The surface this nanobody covers is mostly helical, with a hydrophobic patch of methionine, leucine and phenylalanine bordered by polar and charged side chains. It belongs to a DNA-packaging protein from Anaerococcus, possibly a single domain of it. Nothing here is measured in a lab: the structures are predicted, and each effect is called from a computed assessment of the interface.

Target sequence: MKNAEKIDSLTTLVKQREGILNSVQDEYIKAIVEGVIKELEKQHGISVNLDDMDIFMLIVDMASFRYSNRDSIEGFPKHLEYRLRNFYINKSNDIEGE

Starting nanobody: QVQLQESGGGLVQAGGSLRVSCAASGRTSSIEATAWFRQAPGKEREFLAAMTRTGLFIYGDSVRGRFTISRDYAKNSVDLQLDGLRPEDTAVYYCAAYVPPGRGSSYNTEKYWGQGTQVTVSS

The two are predicted to dock like this:
Amino acid sequence: MKNAEKIDSLTTLVKQREGILNSVQDEYIKAIVEGVIKELEKQHGISVNLDDMDIFMLIVDMASFRYSNRDSIEGFPKHLEYRLRNFYINKSNDIEGE
Amino acid sequence: QVQLQESGGGLVQAGGSLRVSCAASGRTSSIEATAWFRQAPGKEREFLAAMTRTGLFIYGDSVRGRFTISRDYAKNSVDLQLDGLRPEDTAVYYCAAYVPPGRGSSYNTEKYWGQGTQVTVSS
């Protein structure tokens, strides 16, 4: 599956999690997904492999959060930043321990 | 509280086919995606395919075209059809269930594993 097809799959899964049944916001949600991928690469130093299902689902988690909080003028809450860092640490440990 | 049980593994000759099944019990309505992985001795666990509860399919590049994920509604299972098997497909095949984060508990999608089913492909 090409990366473009996997990004479309991520977008669709965000829609399913958020209960979105139409295509009106598809480009917006896709842009959020792409922005999350760039954030993981540029701000967290994670090499995003979309065949890593754990990274795939992390992207869904982060994109769904961004969609649900799209009207917020504040950045991520500090407790979510802590949970994101812990998720990264736990993901690294999961790779080694499982 | 999701429990997974794989079945359908076994010994098969090269070029043969096998179907592995993943049966889920417990709070199965909370499962957002079911995935198949495999792990050969000394190697890391490899993603093969996933299916969402609404039927969106995701395939790993190494098995595209040879393996097909599907839902068996009669068995209430998520199955992986393994076609064109080669000795290098020999591995323990695992299913995993992905459950979305709960409100106010964890921001991580939870992942539940089955016990695995052995697939051995002989020359």
């Amino acid at each position: 599956m090409k990366n473009a097809e996997k990004i479309d799959s991520l977008t669709t899964l965000v829609k399913q999690r958020e209960g979105i049944l139409n295509s009106v916001q598809d480009e917006y949600i896709k842009a959020i997904v792409e922005g999350v991928i760039k954030e993981l690469e540029k701000q967290h130093g994670i090499s995003v492999n979309l065949d890593d299902m754990d990274i795939f689902m992390l992207i869904v988690d982060m994109a769904s959060f961004r969609y649900s909080n799209r009207d917020s003028i504040e950045g991520f809450p500090k407790h979510l930043e802590y949970r994101l860092r812990n998720f990264y640490i736990n993901k690294s440990n999961d790779i080694e321990g499982e | 509280q999701v429990q997974l049980q794989e079945s359908g593994g076994g010994l098969v000759q090269a070029g043969g086919s096998l179907r592995v099944s993943c049966a889920a019990s417990g709070r199965t309505s909370s499962i957002e995606a079911t995935a198949w992985f495999r792990q050969a001795p000394g190697k890391e666990r490899e993603f093969l395919a996933a299916m969402t509860r609404t039927g969106l399919f995701i395939y790993g590049d190494s098995v595209r075209g040879r393996f097909t994920i599907s839902r068996d509604y009669a068995k209430n299972s998520v199955d992986l059809q393994l076609d064109g098997l080669r000795p290098e497909d020999t591995a323990v095949y695992y299913c995993a269930a992905y459950v979305p984060p709960g409100r106010g508990s964890s921001y991580n999608t939870e992942k539940y594993w089955g016990q695995g089913t052995q697939v051995t492909v002989s020359s």

Numbering runs sequentially along each chain, with no antibody scheme. Substitutions are always in the binder, and each trial is compared with the working design, the best so far.

Is Y98K with Y107I harmful or helpful to the complex? In CDR3, Tyr98 lies against target Met53 and Met57 and hydrogen-bonds to target Asp54, while Tyr107 rests on target His79.

Result: Very harmful, by prediction. No reliable binding arrangement emerges. Lysine may be a poor match for the methionines, but both aromatic rings go at once, so neither loss can be singled out.

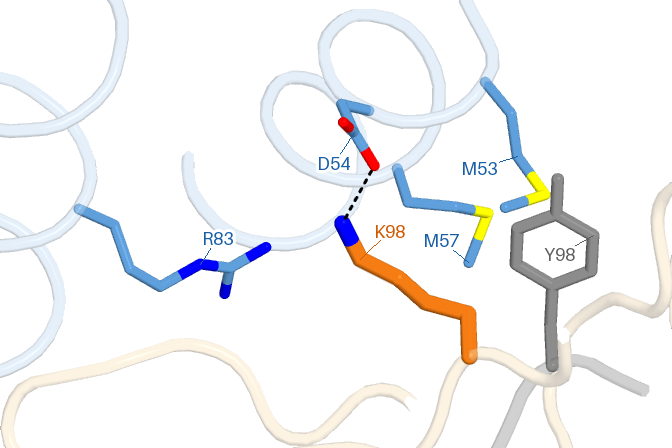
Y98K near target Met53, Asp54 and Met57, with the old side chain gray, the new one orange and target residues blue. Here and below, any dashes link polar atoms that lie close in one sampled model; some don't hold up in repeat predictions, and the text doesn't count them.

Does Y98P with P100I make a better, worse or equivalent binder? Tyr98 sits on the target's methionines, and Pro100, also in CDR3, grazes target Arg17.

Result: A far worse binder is predicted. The model cannot place it with confidence. Moving a proline probably reshapes the loop, besides removing the tyrosine ring.

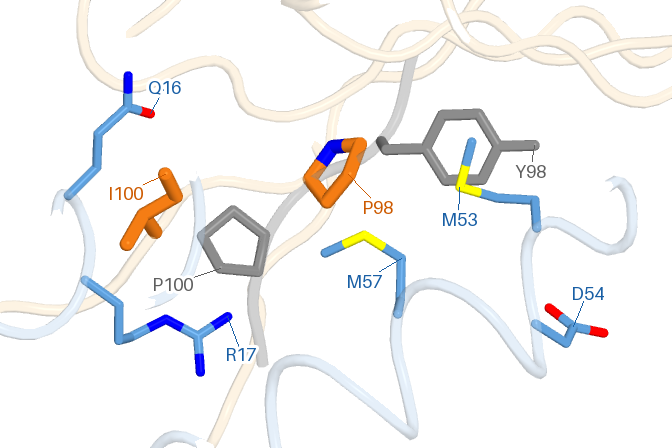
Y98P and P100I beside target Arg17, Met53 and Met57.

What is the call on A50P with N108Q: keep, cut or indifferent? Ala50 in CDR2 contacts target Met53, and Asn108 in CDR3 brushes target Arg83.

Result: Cut; predicted binding worsens. The docking becomes uncertain. Proline lacks a backbone NH and may disturb the strand at position 50, though the longer glutamine could contribute.

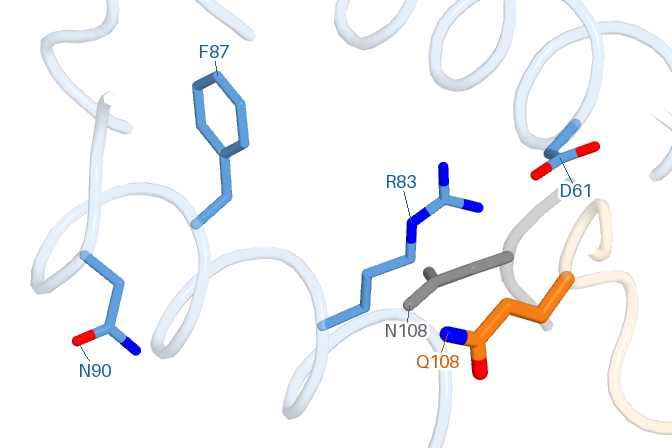
N108Q with target Asp61, Arg83 and Phe87.

Is F57P with S106D worth making? Phe57 in CDR2 only skims target Met1, and Ser106 in CDR3 has no lasting partner.

Result: Probably, yes. A gain in binding is predicted, and both join the working design. Asp106 lies against target His79 and hydrogen-bonds to it, a natural pairing of carboxylate and imidazole. Pro57 makes no steady contact, but neighboring Ile58 gains one with target Ser9, so either substitution may be helping.

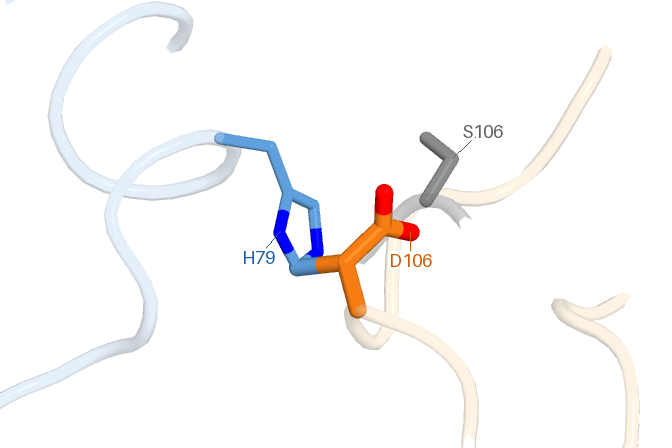
S106D beside target His79, with the old binder laid onto the new pose.

Should we worry about T54S, Y98R and D106F together? Thr54 in CDR2 hydrogen-bonds to target Gln16, Tyr98 covers the methionines, and Asp106 engages target His79.

Result: Yes, binding is predicted to worsen sharply. No convincing complex forms in the model. Phenylalanine cannot keep the aspartate's hydrogen bond, and arginine brings charge to a hydrophobic patch; either could matter.

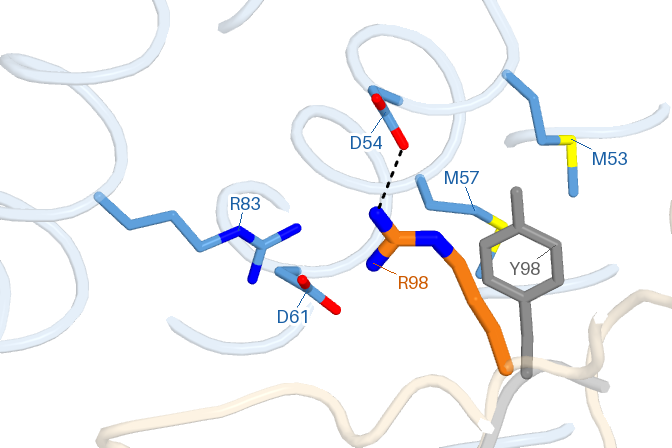
Y98R among target Met53, Asp54 and Met57.

Does T52S with N108S harm or help? Thr52 in CDR2 leans on target Leu13, and Asn108 now hydrogen-bonds to target Arg83.

Result: It helps in the prediction, and both are carried forward. Ser52 hydrogen-bonds to target Gln16, as do the backbones of binder Glu32 and Thr54, while Ser108 rests against target Arg83. Smaller side chains may let the loops settle around the glutamine.

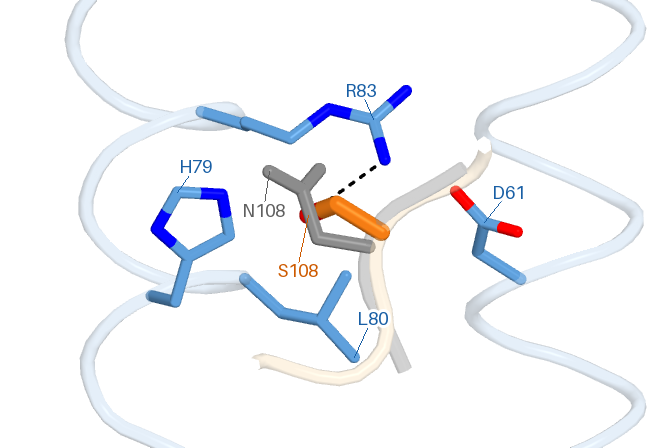
N108S with target His79, Leu80 and Arg83.

How does Y98R with T109S rate: better, worse or equivalent? Tyr98 lies on the methionines. Thr109 in CDR3 touches target Met57 and hydrogen-bonds to target Arg17 and Asp61.

Result: Far worse, as modelled. The binder finds no dependable position. Serine keeps the hydroxyl, so suspicion falls more on Arg98, though threonine's methyl group may count too.

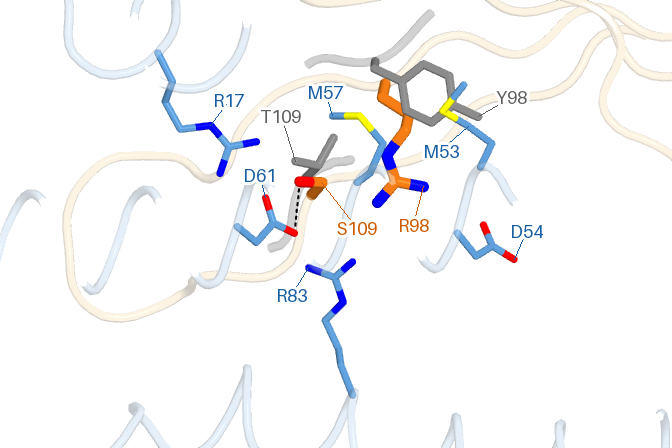
T109S and Y98R near target Arg17, Met53, Met57 and Asp61.

Would you keep or cut E32P, S52K and T109W? Glu32 in CDR1 forms a salt bridge with target Arg17. Its backbone and Ser52 hydrogen-bond to target Gln16, and Thr109 links target Arg17 and Asp61.

Result: Cut; predicted binding falls steeply. The model offers no trustworthy arrangement. Losing the acid and replacing small hydroxyl residues with bulky ones plausibly dismantles this polar network.

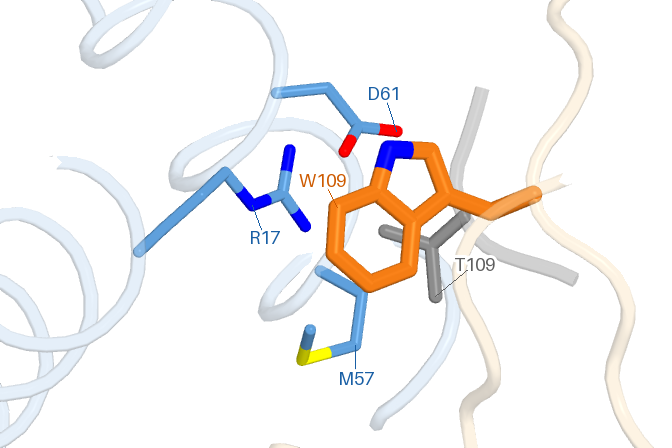
T109W against target Arg17, Met57 and Asp61, with the variant laid onto the earlier design's pose.

Is there anything to gain from E32G with Y107N? Glu32 pairs with target Arg17, and Tyr107 now nestles against target Phe65, Pro77 and Leu80.

Result: Probably not; a large drop in binding is predicted. The placement is unresolved. Glycine cannot form the salt bridge, and a small amide likely suits those nonpolar neighbors poorly.

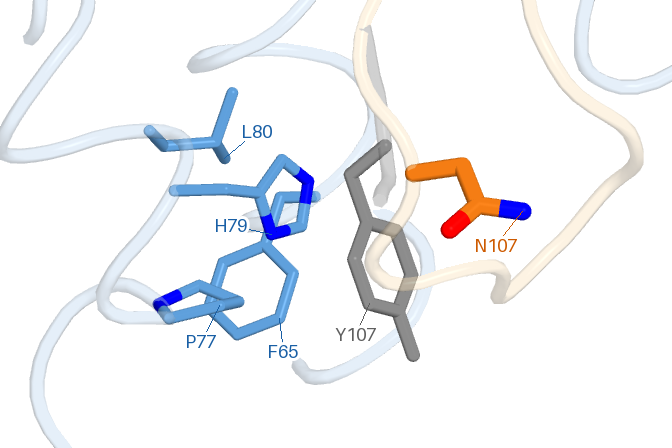
Y107N with target Phe65, Pro77, His79 and Leu80.

Might Y59N with S108R damage binding? Tyr59 in CDR2 hydrogen-bonds through its backbone to target Lys6, and Ser108 touches target Arg83.

Result: Yes, predicted binding weakens. Asn59 only grazes target Lys6 and Asp51. Arg108 puts a positive charge near target Arg83, so repulsion is a likely contributor.

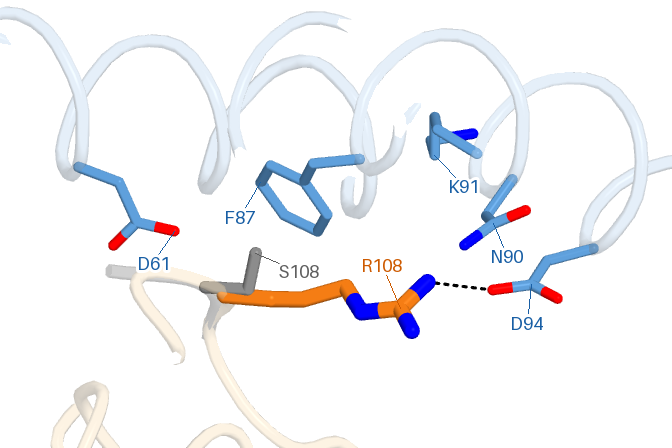
S108R near target Asp61, Phe87 and Asn90, with the old binder laid onto the new pose.

Is T54R with K111R harmful or helpful? Thr54 touches and hydrogen-bonds to target Gln16, while Lys111 in CDR3 makes a salt bridge with target Asp54.

Result: Helpful, by prediction, and both enter the working design. Binder Arg54 lies along target Gln16 without the hydrogen bonds, Arg111 preserves the salt bridge, and binder Glu32 gains packing against target Arg17. With other contacts lost, the gain has no clear explanation.

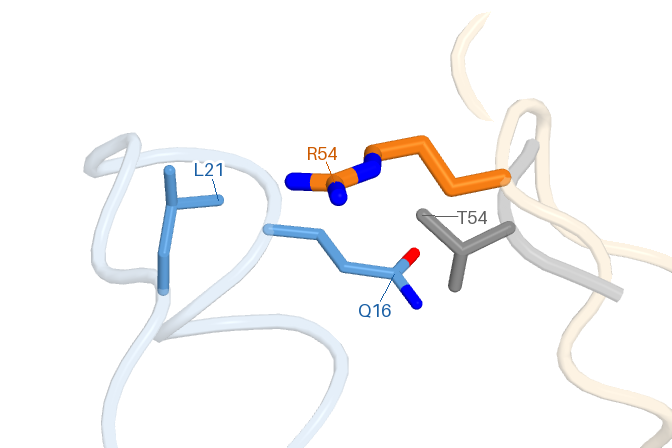
T54R beside target Gln16 and Leu21.

Does Y98M with S108E leave a better, worse or equivalent binder? Tyr98 covers the methionines, and Ser108 currently hydrogen-bonds to target Arg83.

Result: A much worse one is predicted. Met98 still reaches target Met53 and Met57, but Glu108 loses target Arg83 and skims the like-charged target Asp61. A flexible chain may replace the ring poorly, or the acid may be misplaced.

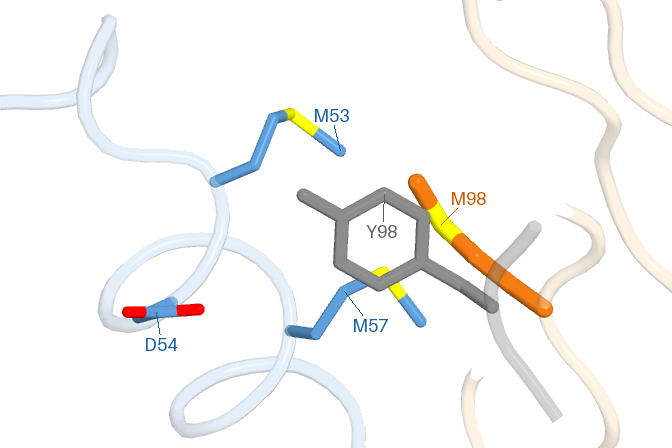
Y98M with target Met53, Asp54 and Met57.

Keep, cut or indifferent for Y107L with S108N? Tyr107 rests on target His79, and Ser108 hydrogen-bonds to target Arg83.

Result: Cut; modelled binding worsens. Asn108 retains the hydrogen bond and adds packing, but Leu107 has no consistent partner. In this setting, the shorter side chain may fall short of the histidine.

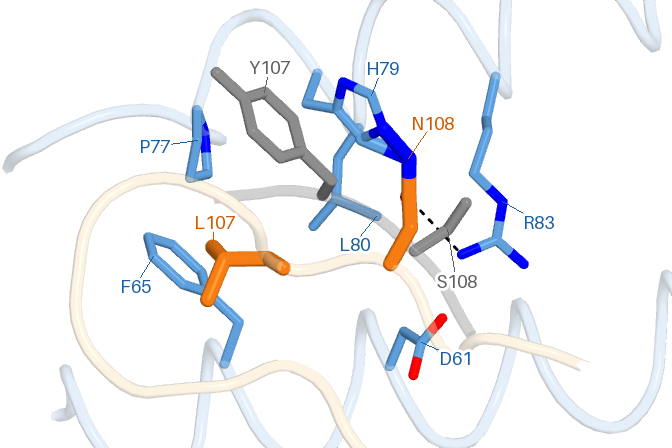
Y107L and S108N near target His79, Leu80 and Arg83.

Would S52T with Y98W be worthwhile? Ser52 hydrogen-bonds to target Gln16, and Tyr98 sits on the methionines.

Result: Probably not; binding is predicted to fall. Thr52 keeps its bond and touches target Leu13, while Trp98 covers the methionines and hydrogen-bonds to target Asp54. However, binder Thr109 loses target Arg17 and Met57, so the added bulk may shift neighboring contacts.

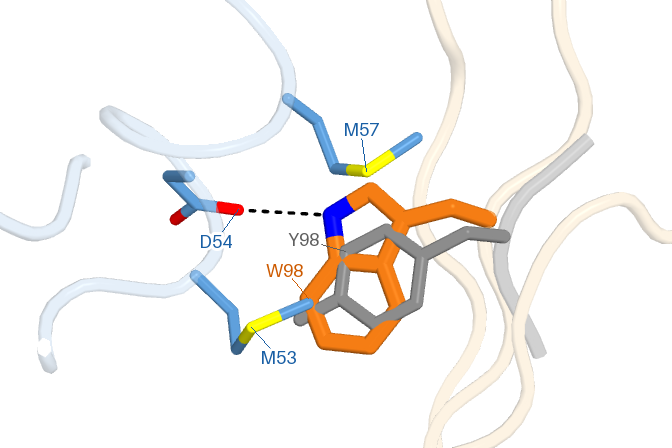
Y98W among target Met53, Asp54 and Met57.

Should P100L, S105G and S108N concern us? In CDR3, Pro100 brushes target Arg17, Ser105 has no steady contact, and Ser108 hydrogen-bonds to target Arg83.

Result: Yes, weaker binding is expected. Leu100 reaches target Arg17, Met57, Val60 and Asp61, but binder Thr109 loses that arginine and methionine, and neither Gly105 nor Asn108 holds the target. Leucine may compete with the threonine, or the loop may loosen.

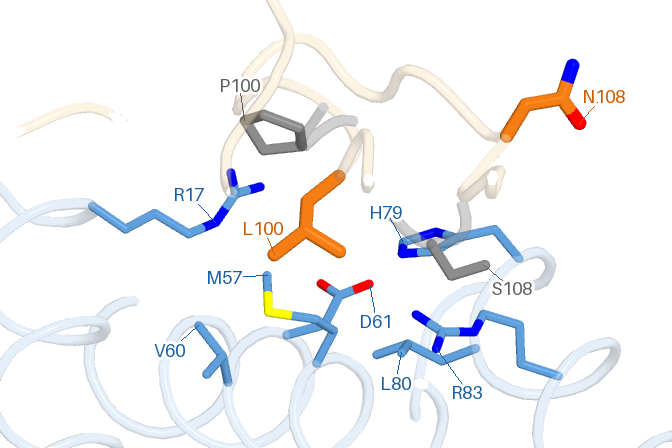
P100L and S108N with target Arg17, Met57, Val60, Asp61 and Arg83.

Do A33L, Y107L and S108N together harm or help? Ala33 in CDR1 has no lasting contact, Tyr107 touches target His79, and Ser108 hydrogen-bonds to target Arg83.

Result: They help in the prediction, and all pass into the working design. Leu33 lightly touches target Leu13, Met53 and Met57. Leu107 rests on target His79, and Asn108 lies against target Arg83, hydrogen-bonding to its backbone. Y107L with S108N alone fared worse, so A33L makes the difference here, perhaps by filling space over the hydrophobic patch.

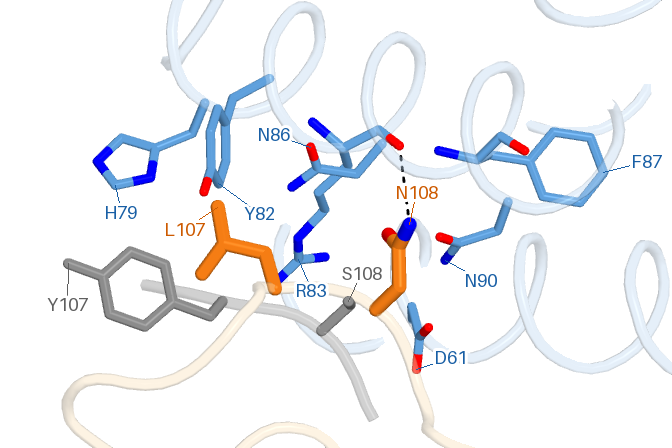
Y107L and S108N beside target His79, Tyr82 and Arg83.

Are L33Y, L56P and L107Y together better, worse or equivalent? Leu33 skims the hydrophobic patch, Leu56 in CDR2 contacts target Ser9 and Thr12, and Leu107 touches target His79.

Result: Far worse, as computed. Tyr33 presses on target Leu13, Met53, Phe56 and Met57, but the binder shifts. Pro56 only grazes target Ser9, and Tyr107 leaves target His79. The ring at 33 may be too large, or proline may distort CDR2.

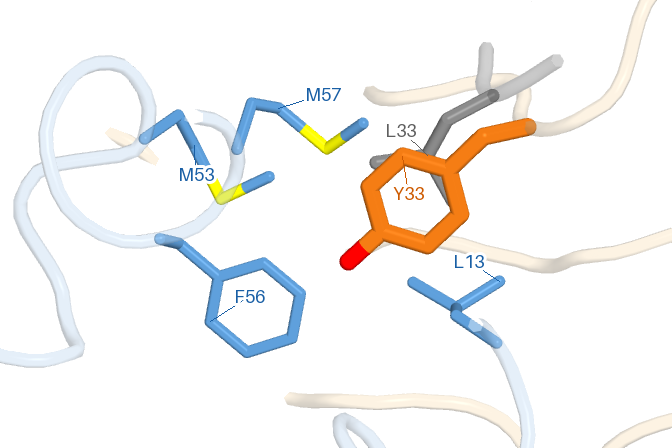
L33Y against target Leu13, Met53, Phe56 and Met57.

The best design overall is the one formed by adding A33L, Y107L and S108N, with a confidently modelled interface predicted to be far better than the start. It carries A33L, T52S, T54R, F57P, S106D, Y107L and K111R, with position 108 back to asparagine.

Final nanobody: QVQLQESGGGLVQAGGSLRVSCAASGRTSSIELTAWFRQAPGKEREFLAAMSRRGLPIYGDSVRGRFTISRDYAKNSVDLQLDGLRPEDTAVYYCAAYVPPGRGSDLNTERYWGQGTQVTVSS

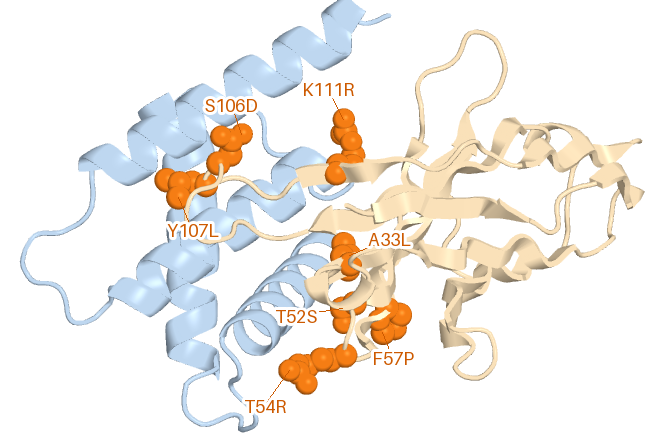
The final complex, with the target pale blue, the binder pale orange and side chains that differ from the start as orange spheres.

What, then, does this target want? The predictions favor hydrophobic cover for target Met53 and Met57, supplied by binder Tyr98, with framework Phe37 and Phe47 on the former and a medium-sized leucine at 33 nearby. Every variant replacing Tyr98 fares worse, although each carries other substitutions too. Binder Leu56 and Ile58 extend the packing to target Thr12, Ser9 and Phe56.

Around this core, the predictions favor matched polar partners: binder Glu32 for target Arg17, a small hydroxyl at 52 for target Gln16, and Thr109 between target Arg17 and Asp61. Binder Arg64 meets target Glu5, and Arg111 meets target Asp54 and Asp94. Near target His79 and Arg83, they favor leucine or tyrosine at 107, depending on the surrounding residues, and a small neutral polar residue at 108. They argue for avoiding charge at 98 or 108, proline at contact positions such as 32, 50, 56 and 98, and bulk that gains contacts while displacing established ones.